The target was a bacterial nucleotidyltransferase domain-containing protein, with this sequence: MQQHDDLQTALALLFDNVPTGSKVSLFGSRARGGARVKSDHDFLVIEPRVRDCFAEMVRLSSLLGSALIPADILVLSESTFQRWRREPNSLANHAWREGRIYESVA

The starting binder was a nanobody, numbered sequentially along its chain: EVQLVESGGGLVQAGGSLRLSCVASGINSDLYYAAWYRQPPGNERDWVATIIDDNTRYADSVKGRFTVSRDNAKNTLYLQMNSLEPEDTATYYCWDVMLRIWGQGTLVTVSS

Predicted starting complex, target first:
């Protein structure tokens, strides 16, 4: 119930703060090595180009943290996403096959 | 078929150094988004370090002593461990974030 409001808020914040053409997908909490990660949301953010994935992950996580939404962020460039999209069982393949990729409408 | 194989573990005295290797095999295994974890005897797996492209992050307990690097030509991830302490004793695992797979682990024992 609270999760639905947080999800909509998170998507709005992310899309307001990422480059045009970026995509966002939800994924499971095991993205960071399968350890017990204590967050309610894990987001895969796909940006057209990324200079520093760690800095971008920190920036976006801090944005959501300011809105009191605990989330882990993984950032990929579009080219990295497209390369991995075809690999069975990869995060990118899973995101593509499930059709849970959200896009910003220009 | 994609596999991760760690090696380079062993017995070392405190203050010593080891270099661990993680070799990835498979057409799309490049260790672009990879991490090192360790599991001390009788404990849970702890995060050690992450590498994404050319950027690295480290757990506070190993910062300044451990260094992650990748040799793309050999499809190999390295963990250089310096100034080893007995509390670094653990089985060390390589993790590929994109493929969501673990290696088999390599045991590091640091004696006092």
């Amino acid at each position: 119930m609270q999760q639905h409001d947080d999800l909509q808020t998170a998507l709005a914040l992310l899309f307001d703060n990422v480059p045009t053409g970026s995509k966002v997908s939800l994924f499971g909490s095991r993205a960071r090595g399968g350890a017990r990660v204590k967050s309610d949301h894990d987001f895969l953010v796909i940006e057209p180009r990324v200079r520093d994935c760690f800095a971008e992950m920190v920036r976006l996580s801090s944005l959501l943290g300011s809105a009191l939404i605990p989330a882990d962020i993984l950032v990929l460039s579009e080219s990295t996403f497209q390369r991995w999209r075809r690999e069975p069982n990869s995060l990118a393949n899973h995101a593509w096959r499930e059709g849970r990729i959200y896009e910003s409408v220009a | 078929e994609v596999q991760l194989v760690e090696s380079g573990g062993g017995l070392v005295q405190a203050g010593g150094s080891l270099r661990l290797s993680c070799v990835a095999s498979g057409i799309n295994s490049d260790l672009y988004y990879a991490a090192w974890y360790r599991q001390p005897p009788g404990n849970e797996r702890d995060w050690v370090a992450t590498i994404i492209d050319d950027n690295t992050r480290y757990a506070d307990s190993v910062k300044g002593r451990f260094t992650v690097s990748r040799d793309n030509a050999k499809n190999t991830l390295y963990l250089q461990m310096n100034s080893l302490e007995p509390e670094d004793t653990a089985t060390y695992y390589c993790w590929d974030v994109m493929l969501r797979i673990w290696g088999q682990g390599t045991l590091v024992t640091v004696s006092s």

All structures and effects described here were predicted by a structural model and, though plausible, have not been checked by experiment.

Round 1 tried Y33F+N55S+M98L. In the binder's CDR1, Tyr33 lay against the target's Leu74 and Leu76, and in CDR2, Asn55 touched target Phe54. Met98, in CDR3, rested on target Leu76 and Trp84 and made a backbone-to-backbone hydrogen bond with Leu91. Computed binding went up, and all three mutations were kept. Phe33 now touched target Met57 and Leu74, while Ser55 and Leu98 retained their predecessors' contacts. A ring without a hydroxyl may have suited that nonpolar patch, though its contribution was not isolated.

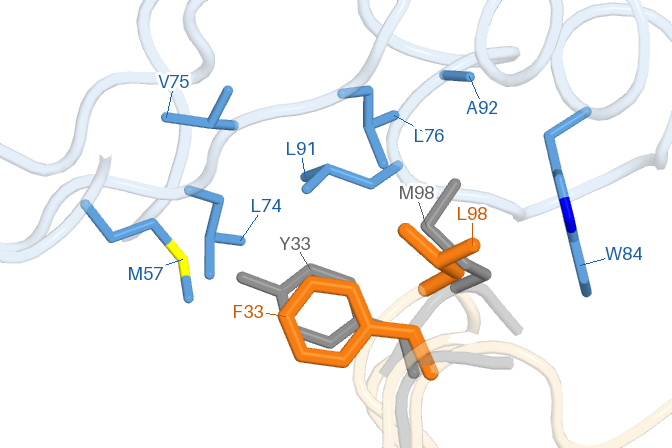
M98L and Y33F, with old side chains in gray, new ones in orange, and target residues including Met57, Leu74, Leu76 and Trp84 in blue. In every panel, a dashed line is a polar contact in that particular model; the text goes by what most predictions agree on, which may be fewer bonds.

Round 2 applied N28T+D30P+L98M. The binder's Asn28 had hydrogen-bonded to target Glu87, Asp30 had formed a salt bridge with target Arg83, and Leu98 had met target Leu76, Trp84 and Leu91. The predicted effect was positive, making this the best design so far. Met98 held the same contacts, and Pro30 gave up the salt bridge and only grazed target Trp84. However, Thr28 added a backbone hydrogen bond to Glu87, binder Ser29 gained one too along with contact to Trp84, and binder Ile27 reached Glu87. Proline restricts the backbone, so it may have helped shape CDR1 for these bonds.

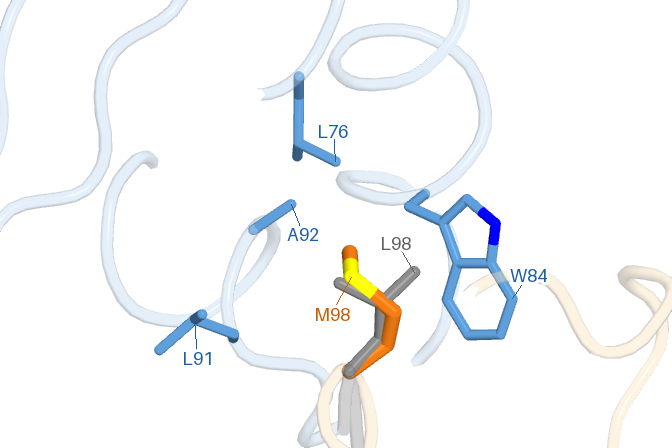
L98M beside target Leu76, Trp84 and Leu91.

In round 3, S29Y+T50I+R100N changed all three binding loops. Ser29 had engaged target Trp84 and Glu87, Thr50 had touched target Phe54, and Arg100 had leaned on target Leu91. Computed binding fell sharply, and the variant was dropped. Tyr29 spread across target Arg83, Trp84 and Glu87, but the backbone bonds from binder positions 28 and 29 disappeared. Ile50 stayed on Phe54, while Asn100 had no lasting contact. The bulky tyrosine may have displaced CDR1.

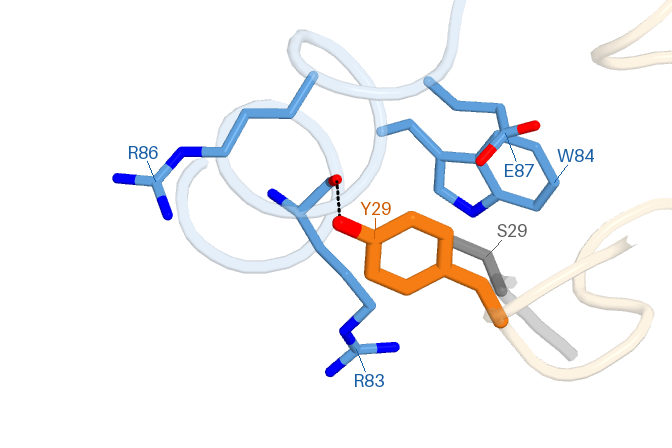
S29Y with target Arg83, Trp84 and Glu87.

Round 4 tested Y32F alone, at a CDR1 tyrosine that lay against target Leu76, Thr80 and Trp84. Computed binding was essentially unchanged, so Tyr32 stayed. Phenylalanine touched the same residues, suggesting that the ring did the work here and the hydroxyl added little.

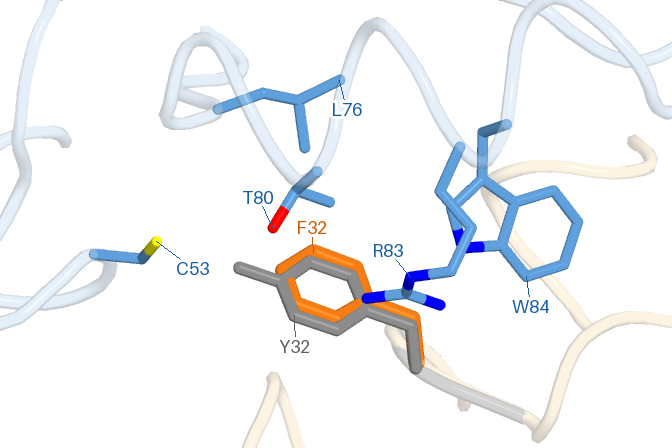
Y32F among target Leu76, Thr80 and Trp84.

Round 5 paired T28Y+L99D. Thr28 had hydrogen-bonded to target Glu87, and Leu99 in CDR3 had sat against target Trp84 and Ser90. The predicted effect was strongly negative, and neither mutation was kept. The binder could no longer be placed reliably, so its new contacts were unknown. Putting a charged aspartate against tryptophan could have been costly, as could losing the threonine hydroxyl.

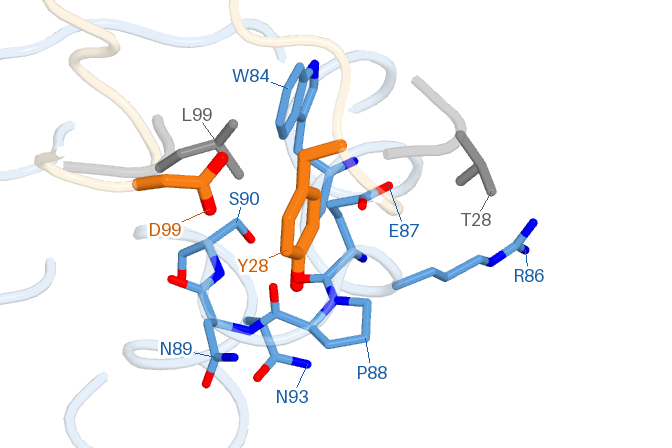
T28Y+L99D overlaid on the earlier design's pose, near target Trp84, Glu87 and Ser90.

Round 6 made the single mutation A34M, at a CDR1 alanine with no stable contact to the target. Computed binding rose, and Met34 was carried forward. The methionine made no stable contact either. Elsewhere, binder Ser29 gained a further hydrogen bond to target Glu87, while binder Ile27 and Ile52 lost touch with target Glu87 and Met57, respectively. These contacts did not clearly explain the gain, although the larger side chain may have supported the loop from within the nanobody.

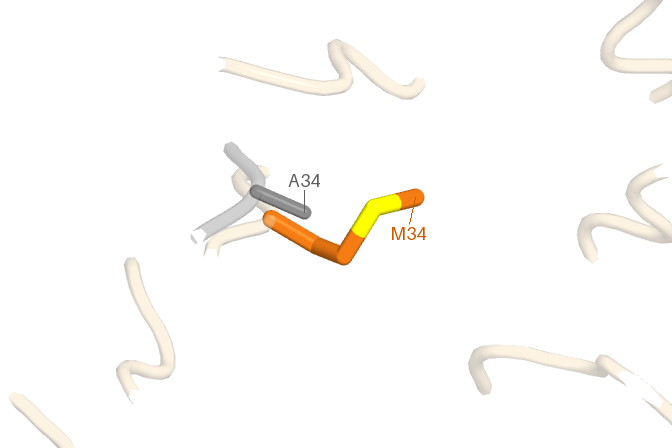
A34M, with no target residue near enough to be drawn.

Round 7 introduced I27V+I52A+R57N. Ile27 had rested on target Trp84, while in CDR2, Ile52 had touched target Cys53 and Phe54, and Arg57 had also lain on Phe54. Computed binding dropped steeply, and the best design so far stood. Val27 only brushed target Trp84 and Glu87, and Ala52 lost Cys53. Ala52, Asn57 and now binder Phe33 all touched Phe54, but shortening three side chains together probably loosened the fit.

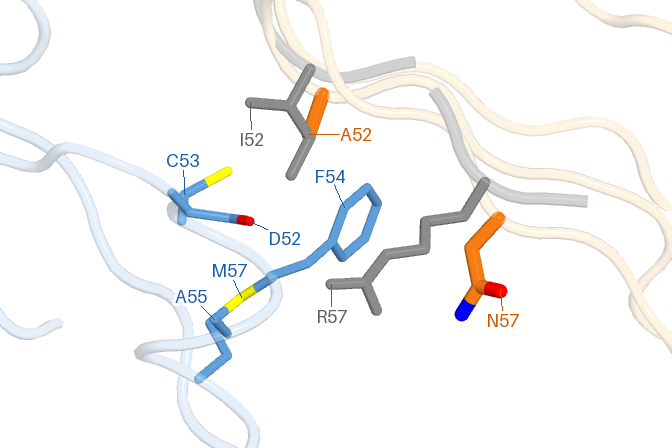
I52A and R57N around target Asp52, Cys53 and Phe54.

Round 8 combined I27W+T50V+I52V. Ile27 had contacted target Trp84, Thr50 target Phe54, and Ile52 both Cys53 and Phe54. The set had a large negative predicted effect and was discarded. The valines preserved the CDR2 contacts, but Trp27 left Trp84 and barely reached target Glu87. Binder Thr28 lost its hydrogen bonds to that glutamate, and Ser29 lost its backbone bond. This pattern suggested that CDR1 could not accommodate so large a ring.

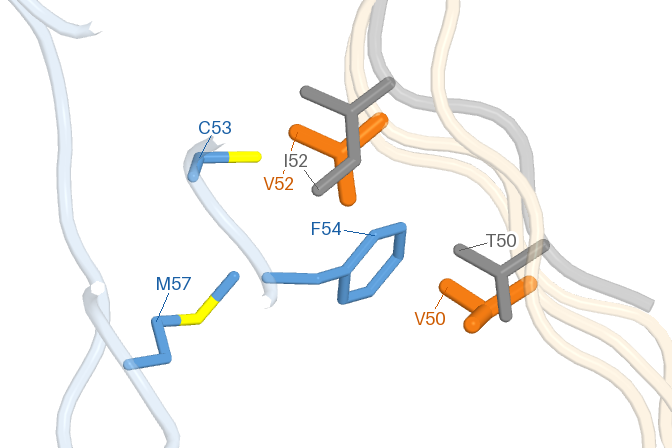
I52V and T50V next to target Cys53, Phe54 and Met57.

The mutations in round 9 were T28N+V97W+L99S. Thr28 had bonded to target Glu87, and in CDR3, Val97 had touched target Leu74 and Leu99 target Trp84 and Ser90. Computed binding went far down, so the variant was set aside. No dependable structure of the complex emerged. Tryptophan may have crowded position 97, or serine may have left too little nonpolar surface at position 99.

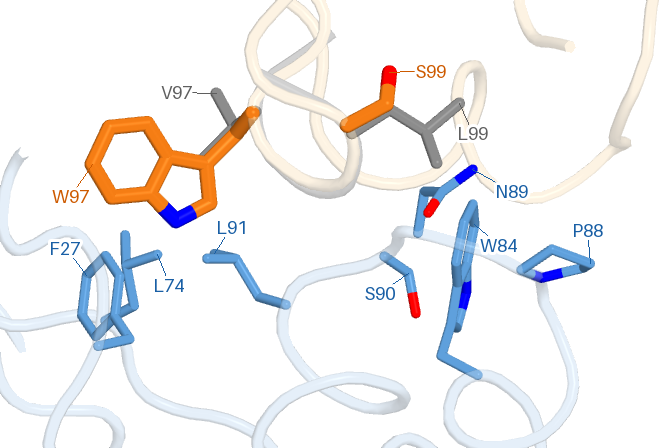
L99S and V97W superimposed on the earlier design's pose, with target Leu74, Trp84 and Ser90.

Round 10 tried S29D+F33L+T56W. Ser29 had touched target Trp84 and hydrogen-bonded to Glu87, Phe33 had covered target Met57 and Leu74, and Thr56 in CDR2 had skimmed target Phe54. The predicted effect was heavily negative, and nothing was retained. Asp29 put a negative charge beside Glu87 in place of the hydrogen bonds, and binder Thr28 lost its backbone bond. Leu33 no longer reached Met57, binder Val97 left Leu74, and Trp56 remained marginal. Charge repulsion and thinner packing were both plausible causes.

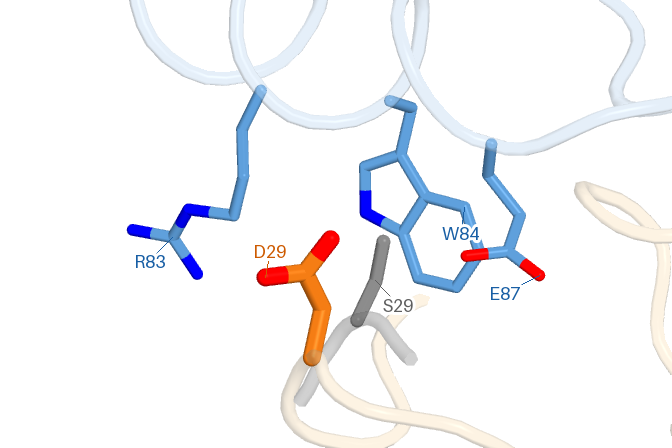
S29D beside target Arg83, Trp84 and Glu87.

Round 11 tested Y32H, replacing the tyrosine that at this stage lay on target Thr80 and Trp84. Computed binding went down, and the tyrosine was kept. Histidine touched the same residues, so the contacts alone did not explain the loss. Since phenylalanine had been tolerated, this site probably preferred a larger, more hydrophobic ring than histidine offered.

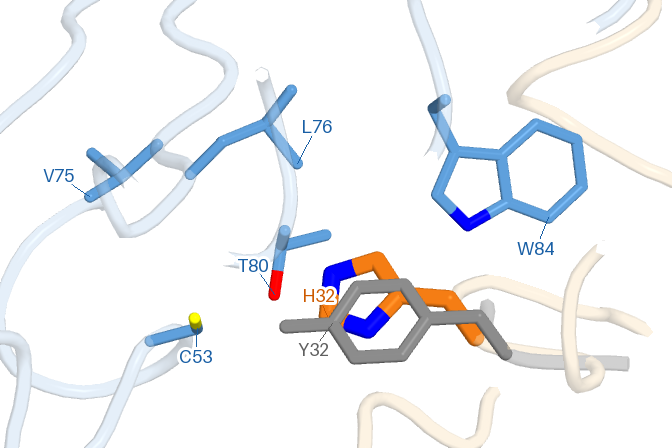
Y32H with target Leu76, Thr80 and Trp84.

Round 12 brought in I52V+S55L+L99G. Ile52 had met target Cys53 and Phe54, Ser55 had also touched Phe54, and Leu99 had lain against target Trp84 and Ser90. A large fall in computed binding left the best design so far unchanged. The model gave no trustworthy placement for this variant. Glycine removed the side chain at position 99 and could have made CDR3 more flexible, though the CDR2 mutations may also have contributed.

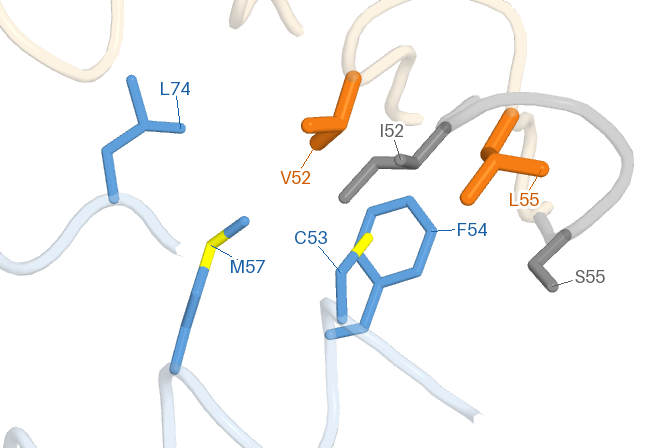
I52V and S55L near target Cys53, Phe54 and Met57.

In round 13, the mutations were I27M+S29T+L99N. All three original residues had touched target Trp84, with Ser29 also bonding to target Glu87 and Leu99 reaching target Ser90. Computed binding declined greatly, and the set was dropped. Met27 and Thr29 reproduced the earlier contacts, whereas Asn99 made only glancing contact with Trp84 and the target loop from Glu87 to Ser90. The loss of leucine's snug, nonpolar fit was therefore the likeliest cause.

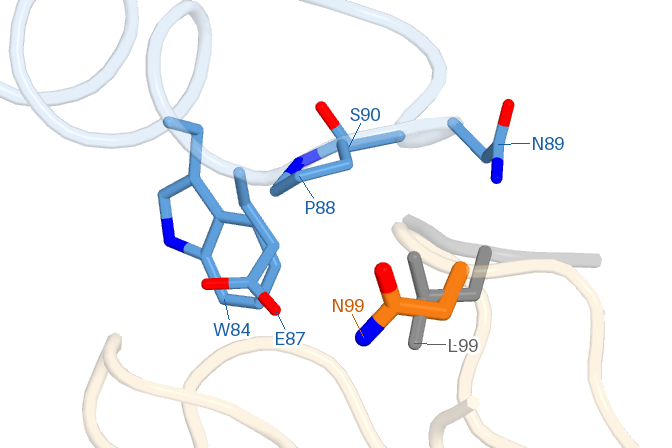
L99N alongside target Trp84 and the stretch from Glu87 to Ser90.

Round 14 applied I27Y+S29E+M98V. Ile27 and Ser29 had rested on target Trp84, the serine also bonding to Glu87, and Met98 had engaged target Leu76, Trp84 and Leu91. The predicted effect was severely negative, and none of the mutations survived. The binder's position was too uncertain to assign contacts. Glu29 may have repelled Glu87, Tyr27 may have been too bulky, and the short, branched valine may have lacked the reach of methionine or leucine.

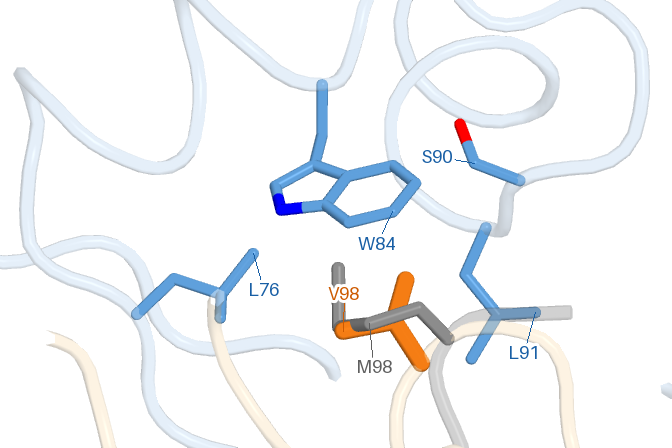
M98V with target Leu76, Trp84 and Leu91.

Round 15 paired T28R+R100Q. Thr28 had held target Glu87 through backbone and side-chain hydrogen bonds, and Arg100 in CDR3 had touched target Phe27 and Leu91. Computed binding went up, and the variant became the best design so far. Arg28 kept the backbone bond and lay along target Glu87 and Pro88, while Gln100 retained only Leu91. A long, positive side chain near the glutamate may have helped, although no salt bridge was seen and neither mutation was tested alone.

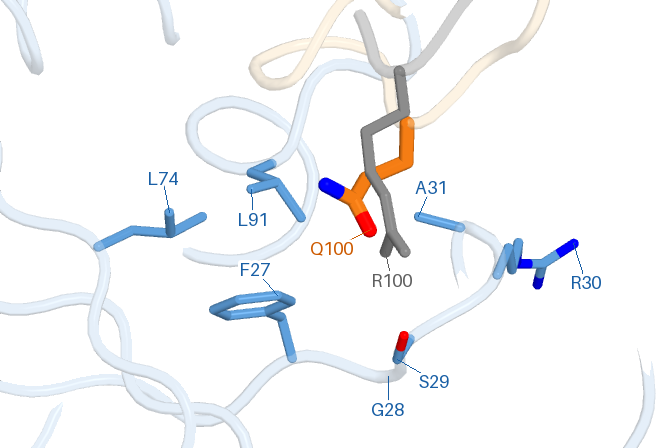
R100Q near the target's Phe27, Leu74 and Leu91.

Round 16 tested R57F by itself. In the best design so far, Arg57 formed a salt bridge with target Asp52 and lay against Phe54. The mutation sent computed binding far down, so the arginine remained. Phe57 still touched Phe54, but the salt bridge was gone, binder Thr50 and Ser55 lost Phe54, and binder Ile52 lost target Cys53. Arginine's charge and reach probably helped seat all of CDR2, which would also fit the loss in the round containing R57N.

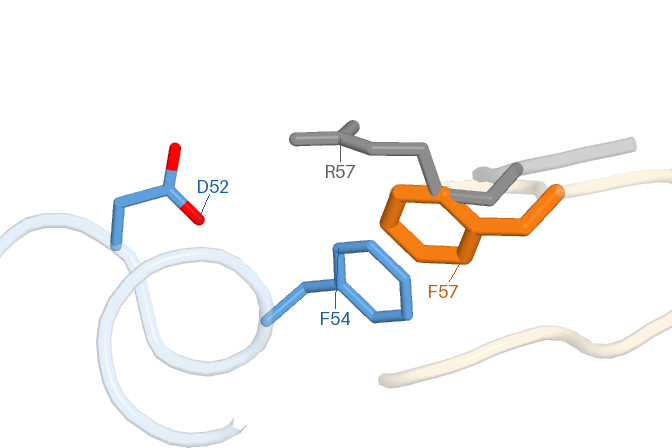
R57F beside target Asp52 and Phe54.

Round 17 made the mutation S55G, at a CDR2 serine that touched target Phe54. The predicted effect was about neutral, and Ser55 was retained. Glycine only grazed the ring, suggesting that the serine's contact had contributed little.

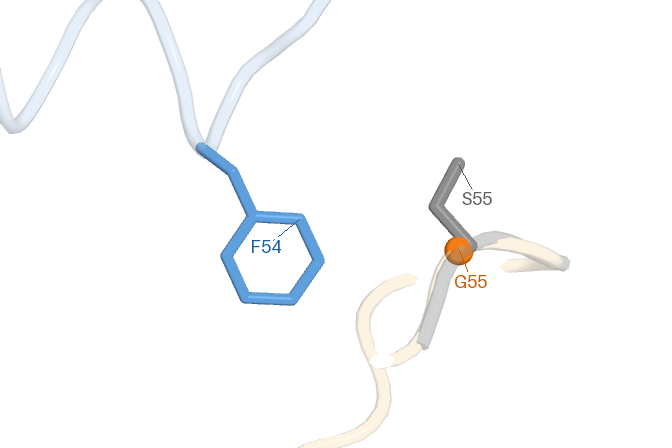
S55G next to target Phe54.

Round 18 combined Y32D+M98S+L99F. The three original residues had all contacted target Trp84, with Tyr32 also on target Thr80, Met98 on target Leu76 and Leu91, and Leu99 on target Ser90. Computed binding plunged, and the variant was discarded. The complex could not be modelled with confidence. Small polar residues at positions 32 and 98 probably stripped away much of the hydrophobic contact, so the round said little about Phe99 itself.

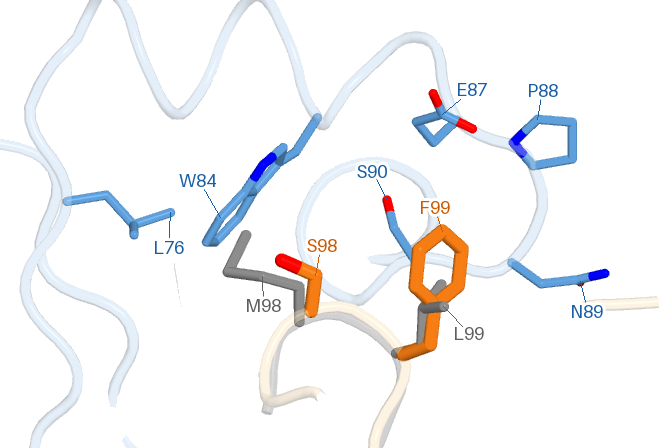
L99F and M98S with target Leu76, Trp84 and Ser90.

Round 19 tried R28N+I52S+L99G. Arg28 had engaged target Glu87 and Pro88, Ile52 target Cys53 and Phe54, and Leu99 target Trp84 and Ser90. The predicted effect was large and negative, and the mutations were not kept. With no reliable arrangement of the two proteins, contacts could not explain the result. Trimming a contacting side chain in each loop may have weakened the whole interface at once.

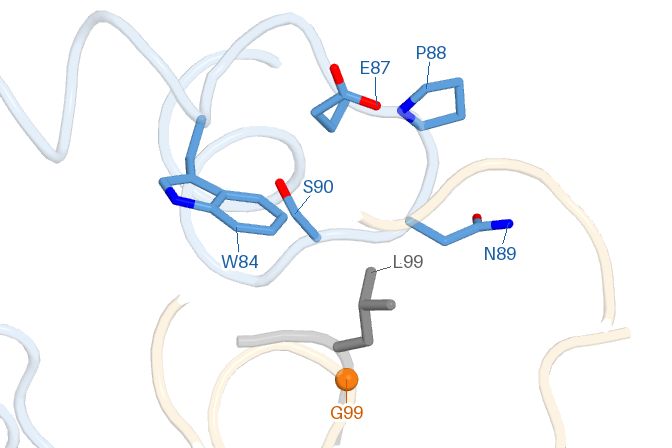
L99G near target Trp84, Glu87 and Ser90.

The best design overall came from round 15, and its computed binding was far above that of the starting nanobody. It carried N28R+D30P+Y33F+A34M+N55S+R100Q, with position 98 back at its original methionine.

Its sequence was: EVQLVESGGGLVQAGGSLRLSCVASGIRSPLYFMAWYRQPPGNERDWVATIIDDSTRYADSVKGRFTVSRDNAKNTLYLQMNSLEPEDTATYYCWDVMLQIWGQGTLVTVSS

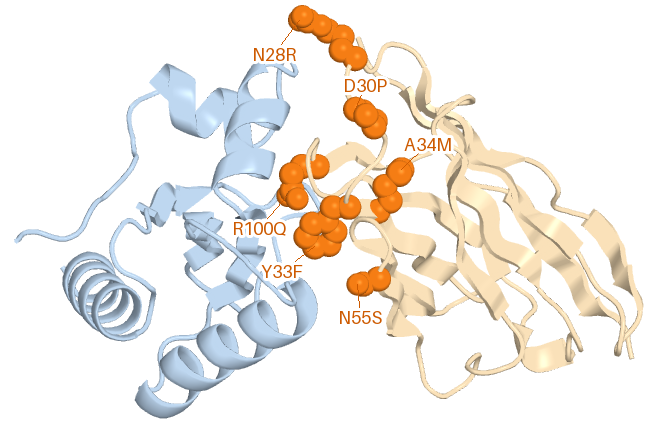
The whole final complex, with the target in pale blue, the binder in pale orange, and side chains that differ from the start as orange spheres.

The predictions favored a binder that surrounded target Trp84 and the nearby Leu74 and Leu76 with hydrophobic side chains: Ile27, tyrosine or phenylalanine at position 32, Phe33, Val97, Met98 and Leu99. Leucine made the same contacts as methionine at position 98. Every variant that replaced Leu99 lost much computed binding, although each carried other mutations too. At target Glu87, the predictions favored backbone hydrogen bonds from binder positions 28 and 29, with arginine or threonine at 28 and a small hydroxyl-bearing residue at 29. At target Phe54, they favored the binder's Thr50 and Ile52, together with Arg57 paired with target Asp52. Binder position 55 tolerated glycine, and Met34 helped without steadily touching the target.

The clearest things to avoid, each predicted from a single mutation, were histidine at binder position 32 and phenylalanine in place of Arg57. The combined mutations also argued, less directly, against acidic residues at position 29, bulky rings at 27 to 29, shorter side chains at 52, and small or polar residues at 98 and 99.